The binding site on UPF0235 protein Ferp_1433, from Ferroglobus, posed a problem of mixed chemistry: acidic and basic side chains lay among exposed hydrophobic ones on strands and loops. A nanobody had to cover the greasy patches without leaving the nearby charges unsatisfied.

Target: MGDWLEEVEEGVIITVHVTPSSKKNEIAGYDPWKKALSVKVKAPPVEGKANRELEKFLKEYFGKNVKLVSGEKSRVKKVLIVGCSREEVEKHVG

Starting nanobody: EVQLQASGGGFVQPGGSLRLSCAASGATDDVIIYGWFRQAPGKEREFVSAIVKSYPDSHYYADSVKGRFTISRDNSKNTVYLQMNSLRAEDTATYYCAWLALLPSGSTYRYWGQGTQVTVSS

Backbone model:
Amino acid sequence: MGDWLEEVEEGVIITVHVTPSSKKNEIAGYDPWKKALSVKVKAPPVEGKANRELEKFLKEYFGKNVKLVSGEKSRVKKVLIVGCSREEVEKHVG
Amino acid sequence: EVQLQASGGGFVQPGGSLRLSCAASGATDDVIIYGWFRQAPGKEREFVSAIVKSYPDSHYYADSVKGRFTISRDNSKNTVYLQMNSLRAEDTATYYCAWLALLPSGSTYRYWGQGTQVTVSS
Repeated sequence: MGDWLEEVEEGVIITVHVTPSSKKNEIAGYDPWKKALSVKVKAPPVEGKANRELEKFLKEYFGKNVKLVSGEKSRVKKVLIVGCSREEVEKHVG
Repeated sequence: EVQLQASGGGFVQPGGSLRLSCAASGATDDVIIYGWFRQAPGKEREFVSAIVKSYPDSHYYADSVKGRFTISRDNSKNTVYLQMNSLRAEDTATYYCAWLALLPSGSTYRYWGQGTQVTVSS
């Protein structure tokens, strides 16, 4: 539902759970147990690499600037999608 | 409790420059985004610029100010700046600094400063 998104003045903050060292970058769907969007990234869980790959992938996916705002060292992260509405984000994820 | 103080507003001619400052008192450990907003009389408040705290090189601007305004931050002073160059009449507004915090619950809360008036007129 909407518990993984929060609309703010700068855009939308989403909660993601990141699985690093995957074969490809992909949105694996909403995880109701974690209340987060499951995201796989191909970068290893070495500090900074997975985070940069996540931001790069989500920028490509949403077509908007994306930046990590919390959870630098956690698999559960919050990212800002700049200048985006809740509706736009929800349409991409279904 | 965080208290924000914006300053540096004033009267300036078109094409001129001003630098706004936003200083914080209190604990700011939970802040994740530093922001500037503005509101002209009779208009809705609009986003101007932001920095993500964890990525100080991640600067965002509204299209209307891009290339003319620069946001920056001095972490040692707990202060955020907005350098406004090539000012135009349409930049006339009350400018607010507003910082977004992430609460332990996972929700956000925005601290708002007092506004500072910027007037661009010949």

All structures here were modelled, and each effect reflects a computed assessment of the interface rather than a measurement. Numbering is sequential along each chain, with no antibody scheme.

Initially, the binder's CDR3 and framework faced the target's acidic stretch from Glu6 to Glu10, while CDR1 and CDR2 lay against the strand bearing Lys67 and Val69.

## Trial 1: G35S

Against the starting design, G35S was predicted to make a much better binder. Gly35 in CDR1 had only grazed the target's Glu10, whereas serine hydrogen-bonded to it, probably giving a partly covered carboxylate a needed partner. This variant became the current lead.

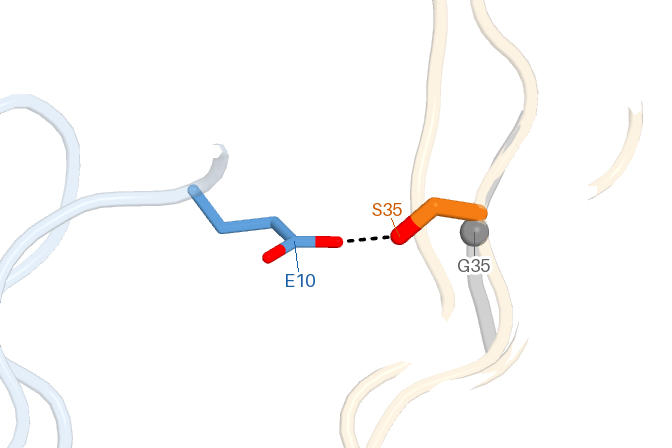
G35S beside the target's Glu10, with the old residue in gray, the new one in orange and the target in blue. Here and below, any dashes link polar atoms that lie close in one sampled model; the discussion ignores those that don't recur across predictions.

## Trial 2: Y55L

Y55L did essentially nothing to predicted binding. Neither tyrosine nor leucine at this CDR2 position kept a lasting hold on the target, so there was apparently little to gain or lose. The current lead stayed.

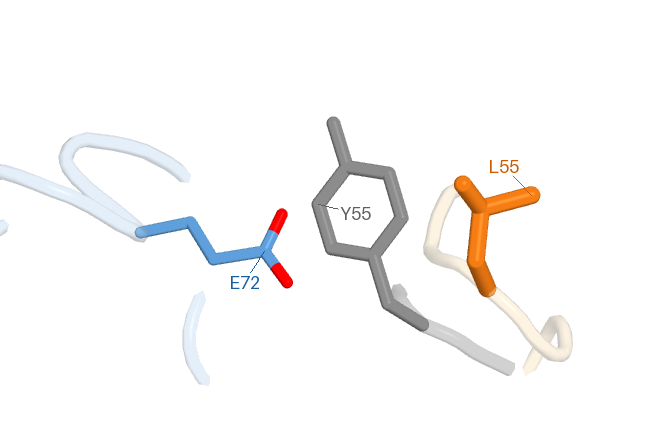
Y55L near the target's Glu72.

## Trial 3: D30N and S35G

Together, D30N and S35G were expected to weaken binding greatly. CDR1 residue 30 stayed clear of the target in either form, but Gly35 gave up the hydrogen bond to Glu10. Given trial 1, that loss was the likely cause, and the binder's Tyr55 touching Leu68 did not compensate. The pair was dropped.

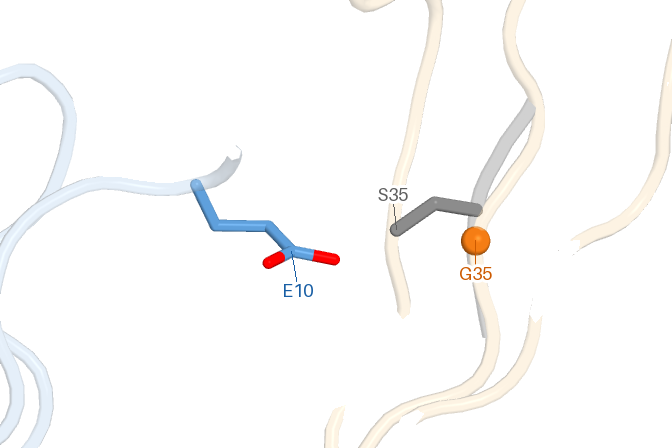
S35G beside the target's Glu10.

## Trial 4: S58L

Compared with the current lead, the S58L variant bound far more weakly in the prediction. Ser58 in CDR2 had rested against the target's Lys67 and hydrogen-bonded to it. Leucine cannot make that bond, which may have mattered in this setting, but the variant could not be placed reliably and was discarded.

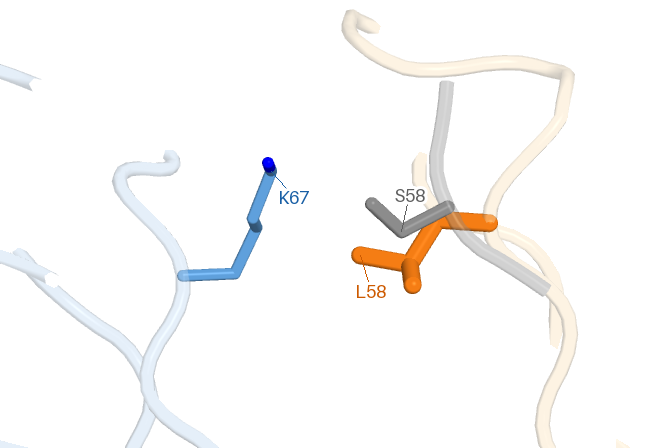
S58L with the target's Lys67.

## Trial 5: Y55R

Modelled engagement of the target waned sharply with Y55R. Where Tyr55 had lacked a stable partner, arginine hydrogen-bonded to the backbone of the target's Glu7, but with the binder docked differently. The new bond thus seemed part of a poorer arrangement, and tyrosine stayed.

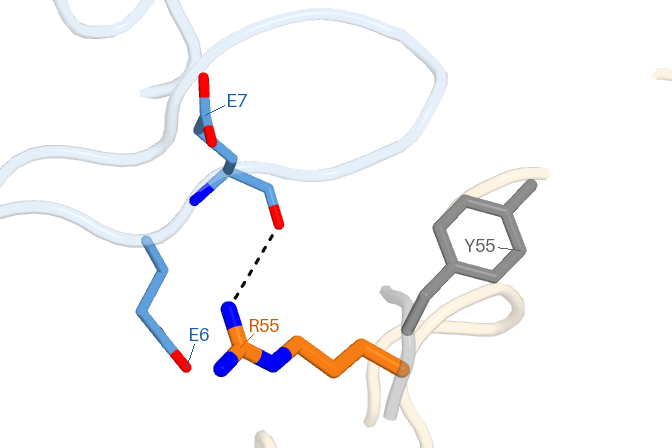
Y55R with the target's Glu6 and Glu7, the old binder laid onto the new pose.

## Trial 6: R110I

R110I was predicted to leave a much poorer binder than the current lead. Arg110 in CDR3 had lain against the target's Glu9 and formed a salt bridge with Glu10. Isoleucine offered this acidic loop no countercharge, which plausibly explained why no dependable binding mode emerged. Arginine was retained.

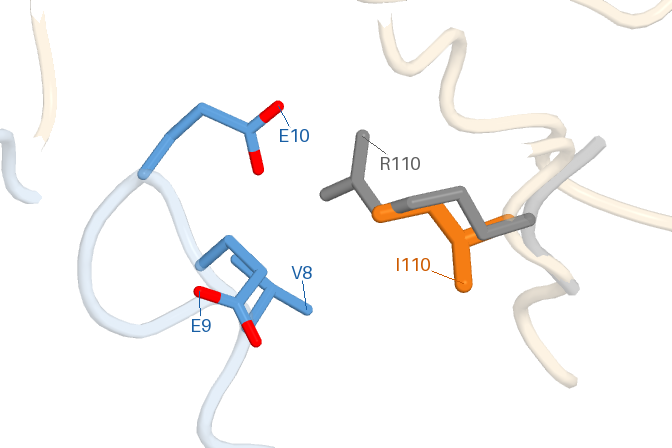
R110I with the target's Val8, Glu9 and Glu10.

## Trial 7: T108K

T108K greatly reduced computed binding. Thr108 in CDR3 had held the target's Glu6 through backbone and side-chain hydrogen bonds. Lysine replaced these with a salt bridge and reached Val8, while the binder's Gly106 lost its backbone bond to Lys78. A flexible charge pair was apparently a poor substitute for close hydrogen bonding, and the mutation was dropped.

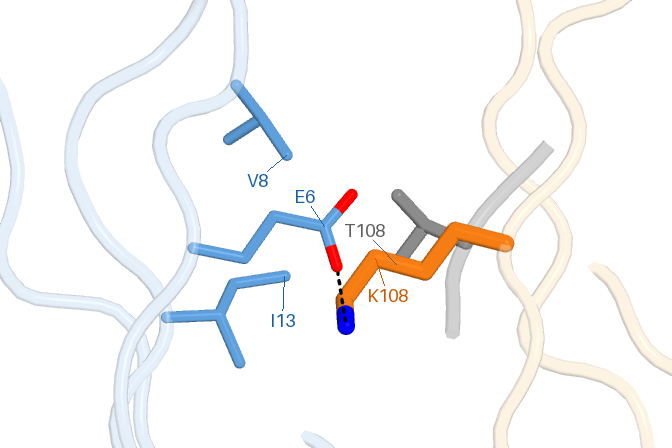
T108K with the target's Glu6, Val8 and Ile13.

## Trial 8: I32S

I32S was expected to weaken binding. Ile32 in CDR1 had covered the target's Val69, which the small, polar serine scarcely reached. The binder's Leu102 picked up contact with that valine, but Thr108 lost its backbone bond to Glu6. Isoleucine, seemingly the better hydrophobic cover, stayed.

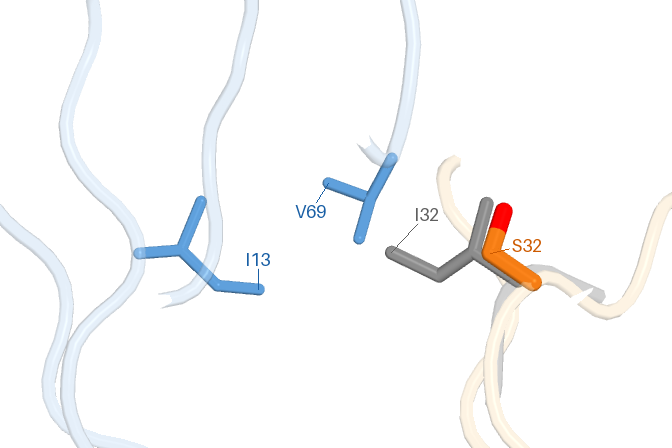
I32S with the target's Ile13 and Val69.

## Trial 9: P56D

Set against the current lead, the P56D variant bound more tightly in the model. Pro56 in CDR2 had made no persistent contact, whereas aspartate formed a salt bridge with the target's Lys67. Its neighbours engaged too, Ser54 meeting Lys67 and Tyr55 hydrogen-bonding to the target's helical Glu55. Both the charge and release from proline's rigidity may have helped. This became the current lead.

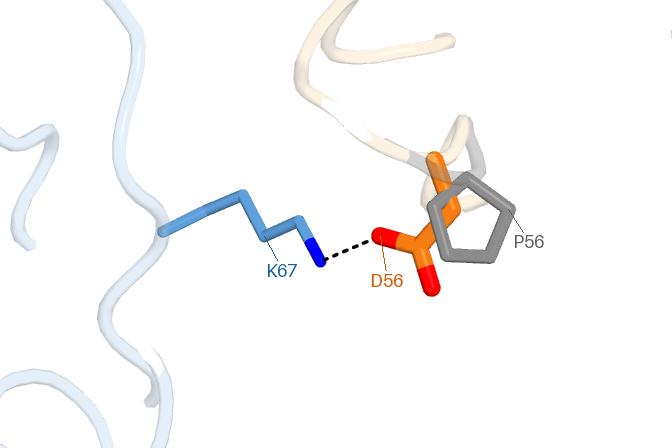
P56D beside the target's Lys67.

## Trial 10: I32Y

Predicted engagement fell steeply with I32Y. Tyrosine kept isoleucine's contact with the target's Val69 and added Ile13, but the binder's Ser54 left Lys67, and Gly106 and Thr108 lost their backbone bonds to Lys78 and Glu6. The ring probably pushed the surfaces out of register. With serine also poorer, an intermediate size seemed best, and Ile32 remained.

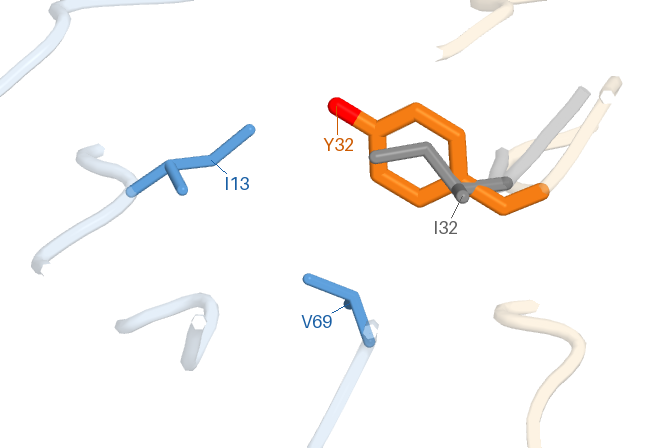
I32Y with the target's Ile13 and Val69.

## Trial 11: Y55L and S58L

Y55L with S58L was predicted to give a better binder, and became the current lead. Leu55 gave up tyrosine's contacts with the target's Glu55, kept Leu68 and Glu72, and reached the helix at Asn51 and Arg52. Leu58 traded serine's hydrogen bond to Lys67 for a broader seat across Asn65, Lys67 and Val82.

Nearby, the binder's Val52 met Leu80, Ser54 took over bonding to Glu55, and Asp56 exchanged its Lys67 salt bridge for a backbone hydrogen bond. Gly106 lost its bond to Lys78. Separately, and before Asp56 was present, these mutations had been neutral and strongly harmful, respectively. Their benefit therefore seemed to depend on each other, on Asp56, or on both.

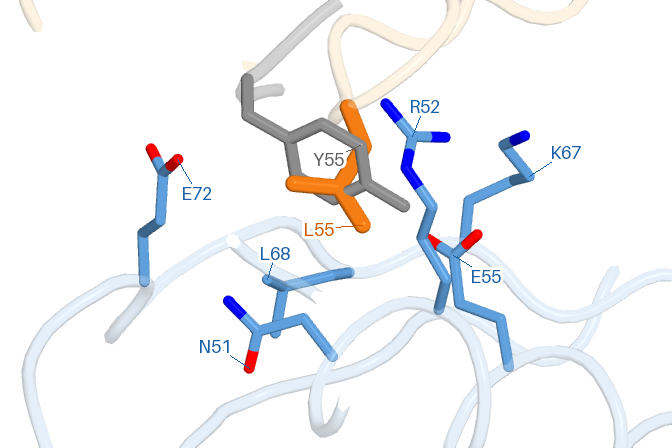
Y55L with the target's Asn51, Arg52, Glu55, Lys67, Leu68 and Glu72.

## Trial 12: T108L and R110K

Combining T108L and R110K reduced predicted binding. Leu108 touched the target's Glu6 and Ile13 but made none of threonine's hydrogen bonds, while Lys110 formed salt bridges to both Glu9 and Glu10. Since the positive charge survived, the loss at 108 was the likelier cause, though the pair did not isolate it. Neither was kept.

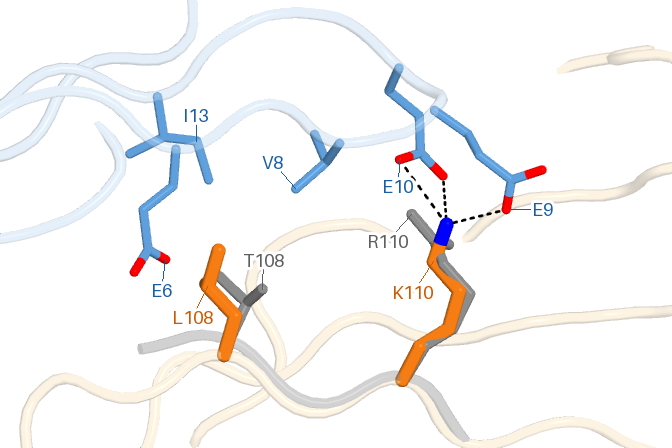
T108L and R110K with the target's Glu6, Val8, Glu9, Glu10 and Ile13.

## Trial 13: L55T and R110N

L55T with R110N was expected to weaken binding severely. Thr55 abandoned leucine's contacts around the target's helix and Leu68, Asn110 lost arginine's grip on Glu9 and Glu10, and the binder shifted to another pose. Either shortened side chain could have been responsible, and both were discarded.

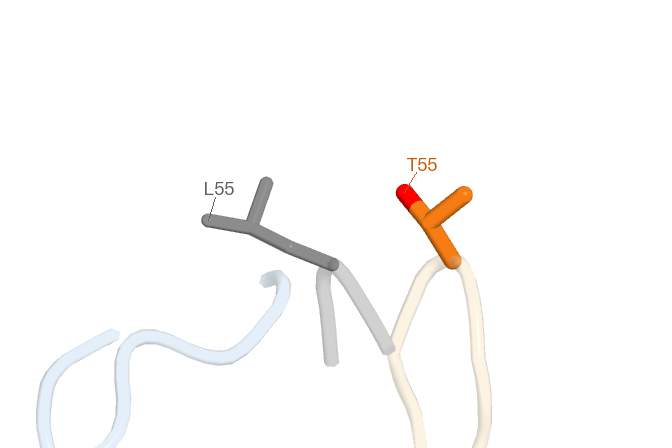
L55T with the old binder laid onto the new pose, and no target residue close enough to draw.

## Trial 14: S54V and G106Q

Relative to the current lead, the S54V and G106Q variant bound far more weakly in the model. Ser54 had hydrogen-bonded to the target's Glu55 and the Leu68 backbone. Valine merely leaned on Leu68 and Val69, and the binder's Leu55 lost Asn51, Arg52 and Leu68. In CDR3, Gln106 settled against Lys78, which glycine had only brushed. The disturbed CDR2 looked the more probable culprit, though neither mutation was tried alone. The current lead stood.

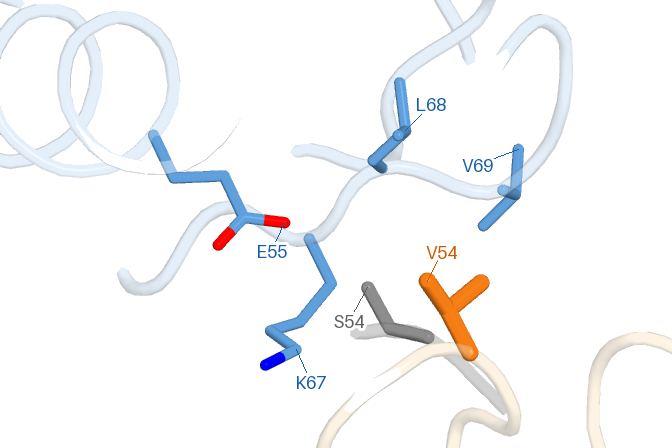
S54V with the target's Glu55, Lys67, Leu68 and Val69.

## Trial 15: L58D and L102D

Computed engagement dropped heavily with L58D and L102D. Asp58 formed a salt bridge with the target's Lys67 but left Asn65 and Val82. In CDR3, Asp102 added a salt bridge to leucine's contact with Lys78 and hydrogen-bonded to Ser70, and Gly106 regained its backbone bond. However, the binder's Val52 lost Leu80, and Ser54 lost Glu55 and Lys67. The new charge pairs probably could not repay the lost packing and the cost of shedding water. Both leucines stayed.

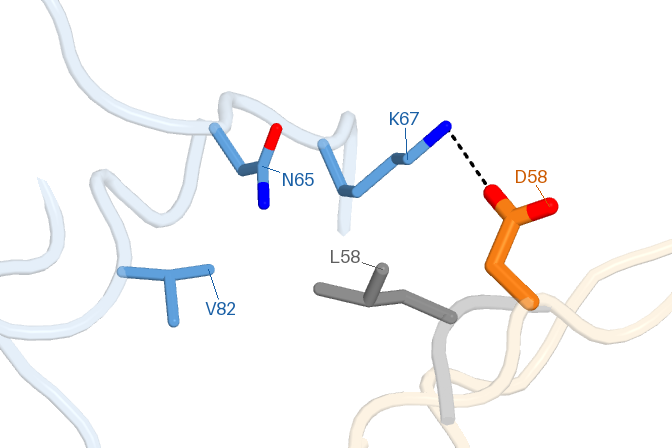
L58D with the target's Asn65, Lys67 and Val82.

## Trial 16: L55K

L55K was predicted to produce a much poorer binder. Leucine's contacts with the target's Asn51, Arg52, Leu68 and Glu72 vanished, lysine found no lasting partner, and the docking changed. As with arginine earlier, a long cation seemed unwelcome, perhaps because of the target's Arg52. Leu55 was kept.

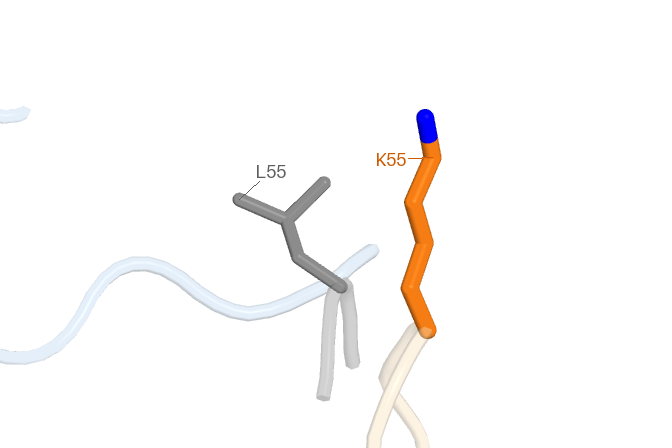
L55K with the old binder laid onto the new pose, and no target residue near enough to show.

## Trial 17: L100W

L100W cut predicted binding sharply. Leu100 in CDR3 had sat against the target's Val8, a hydrophobic spot amid the glutamates. Tryptophan may have been too large there, though the complex was too uncertain to show a specific clash. The current lead was unchanged.

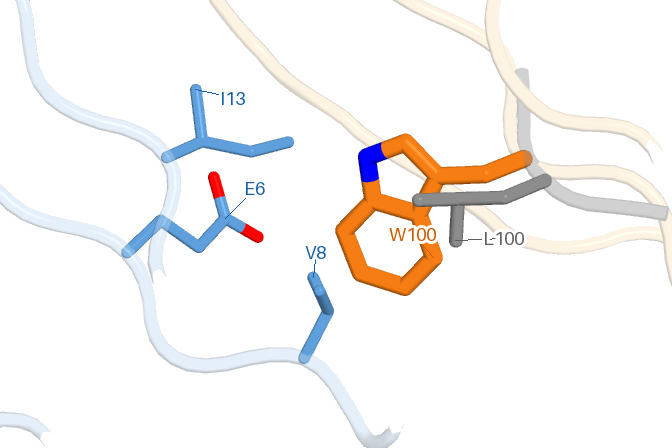
L100W with the target's Glu6, Val8 and Ile13.

## Trial 18: I33Y

I33Y was expected to weaken binding greatly. Ile33 in CDR1 had fitted against the target's Glu10 and Leu80, while the tyrosine variant found no convincing placement. Crowding was a plausible but unconfirmed explanation, and isoleucine stayed.

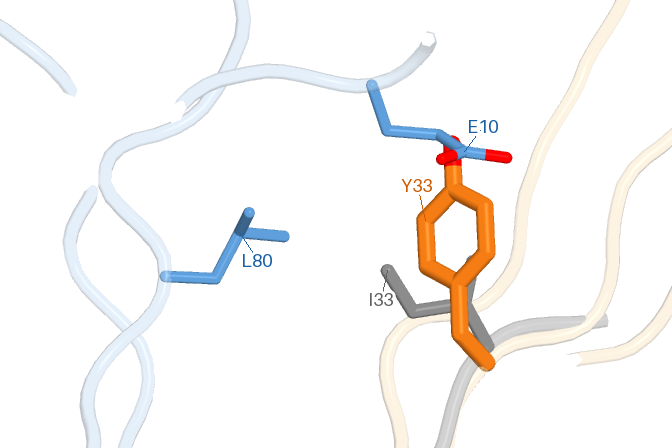
I33Y with the target's Glu10 and Leu80, the variant laid onto the earlier design's pose.

## What this target wants

The best design came from trial 11 and carried G35S, Y55L, P56D and S58L. It was predicted to bind far better than the start, with a confidently modelled interface in which Asp56 also formed a salt bridge with the target's Arg52.

Final nanobody: EVQLQASGGGFVQPGGSLRLSCAASGATDDVIIYSWFRQAPGKEREFVSAIVKSLDDLHYYADSVKGRFTISRDNSKNTVYLQMNSLRAEDTATYYCAWLALLPSGSTYRYWGQGTQVTVSS

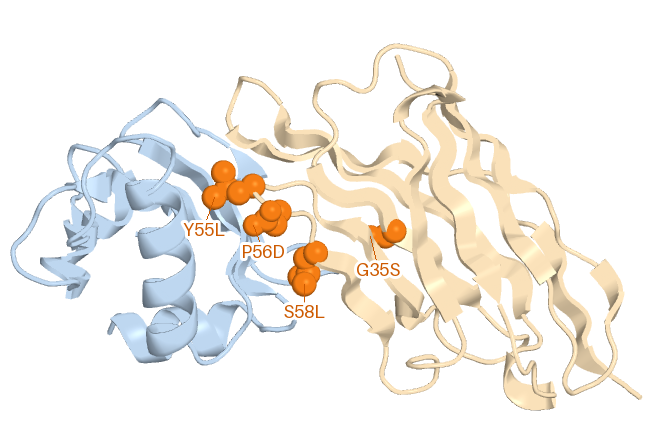
The final complex, target pale blue and binder pale orange, with side chains that differ from the start as orange spheres.

Along the target's acidic stretch, the predictions favored small hydroxyl residues, Ser35 for Glu10 and Thr108 for Glu6, with positive charge at binder position 110. The framework's Phe37, Arg45 and Phe47 supported this region but were never varied. Medium aliphatic side chains suited the hydrophobic spots: Ile32 on Val69, Ile33 on Leu80 and Leu100 on Val8. In CDR2, the favored combination was a hydrogen-bonding Ser54, an acidic Asp56, and leucines at 55 and 58, the leucines helping only when introduced together with Asp56 in place.

The predictions argued against large aromatics at binder positions 32, 33 and 100, cations at 55, and salt bridges gained at the expense of existing hydrogen bonds or hydrophobic packing.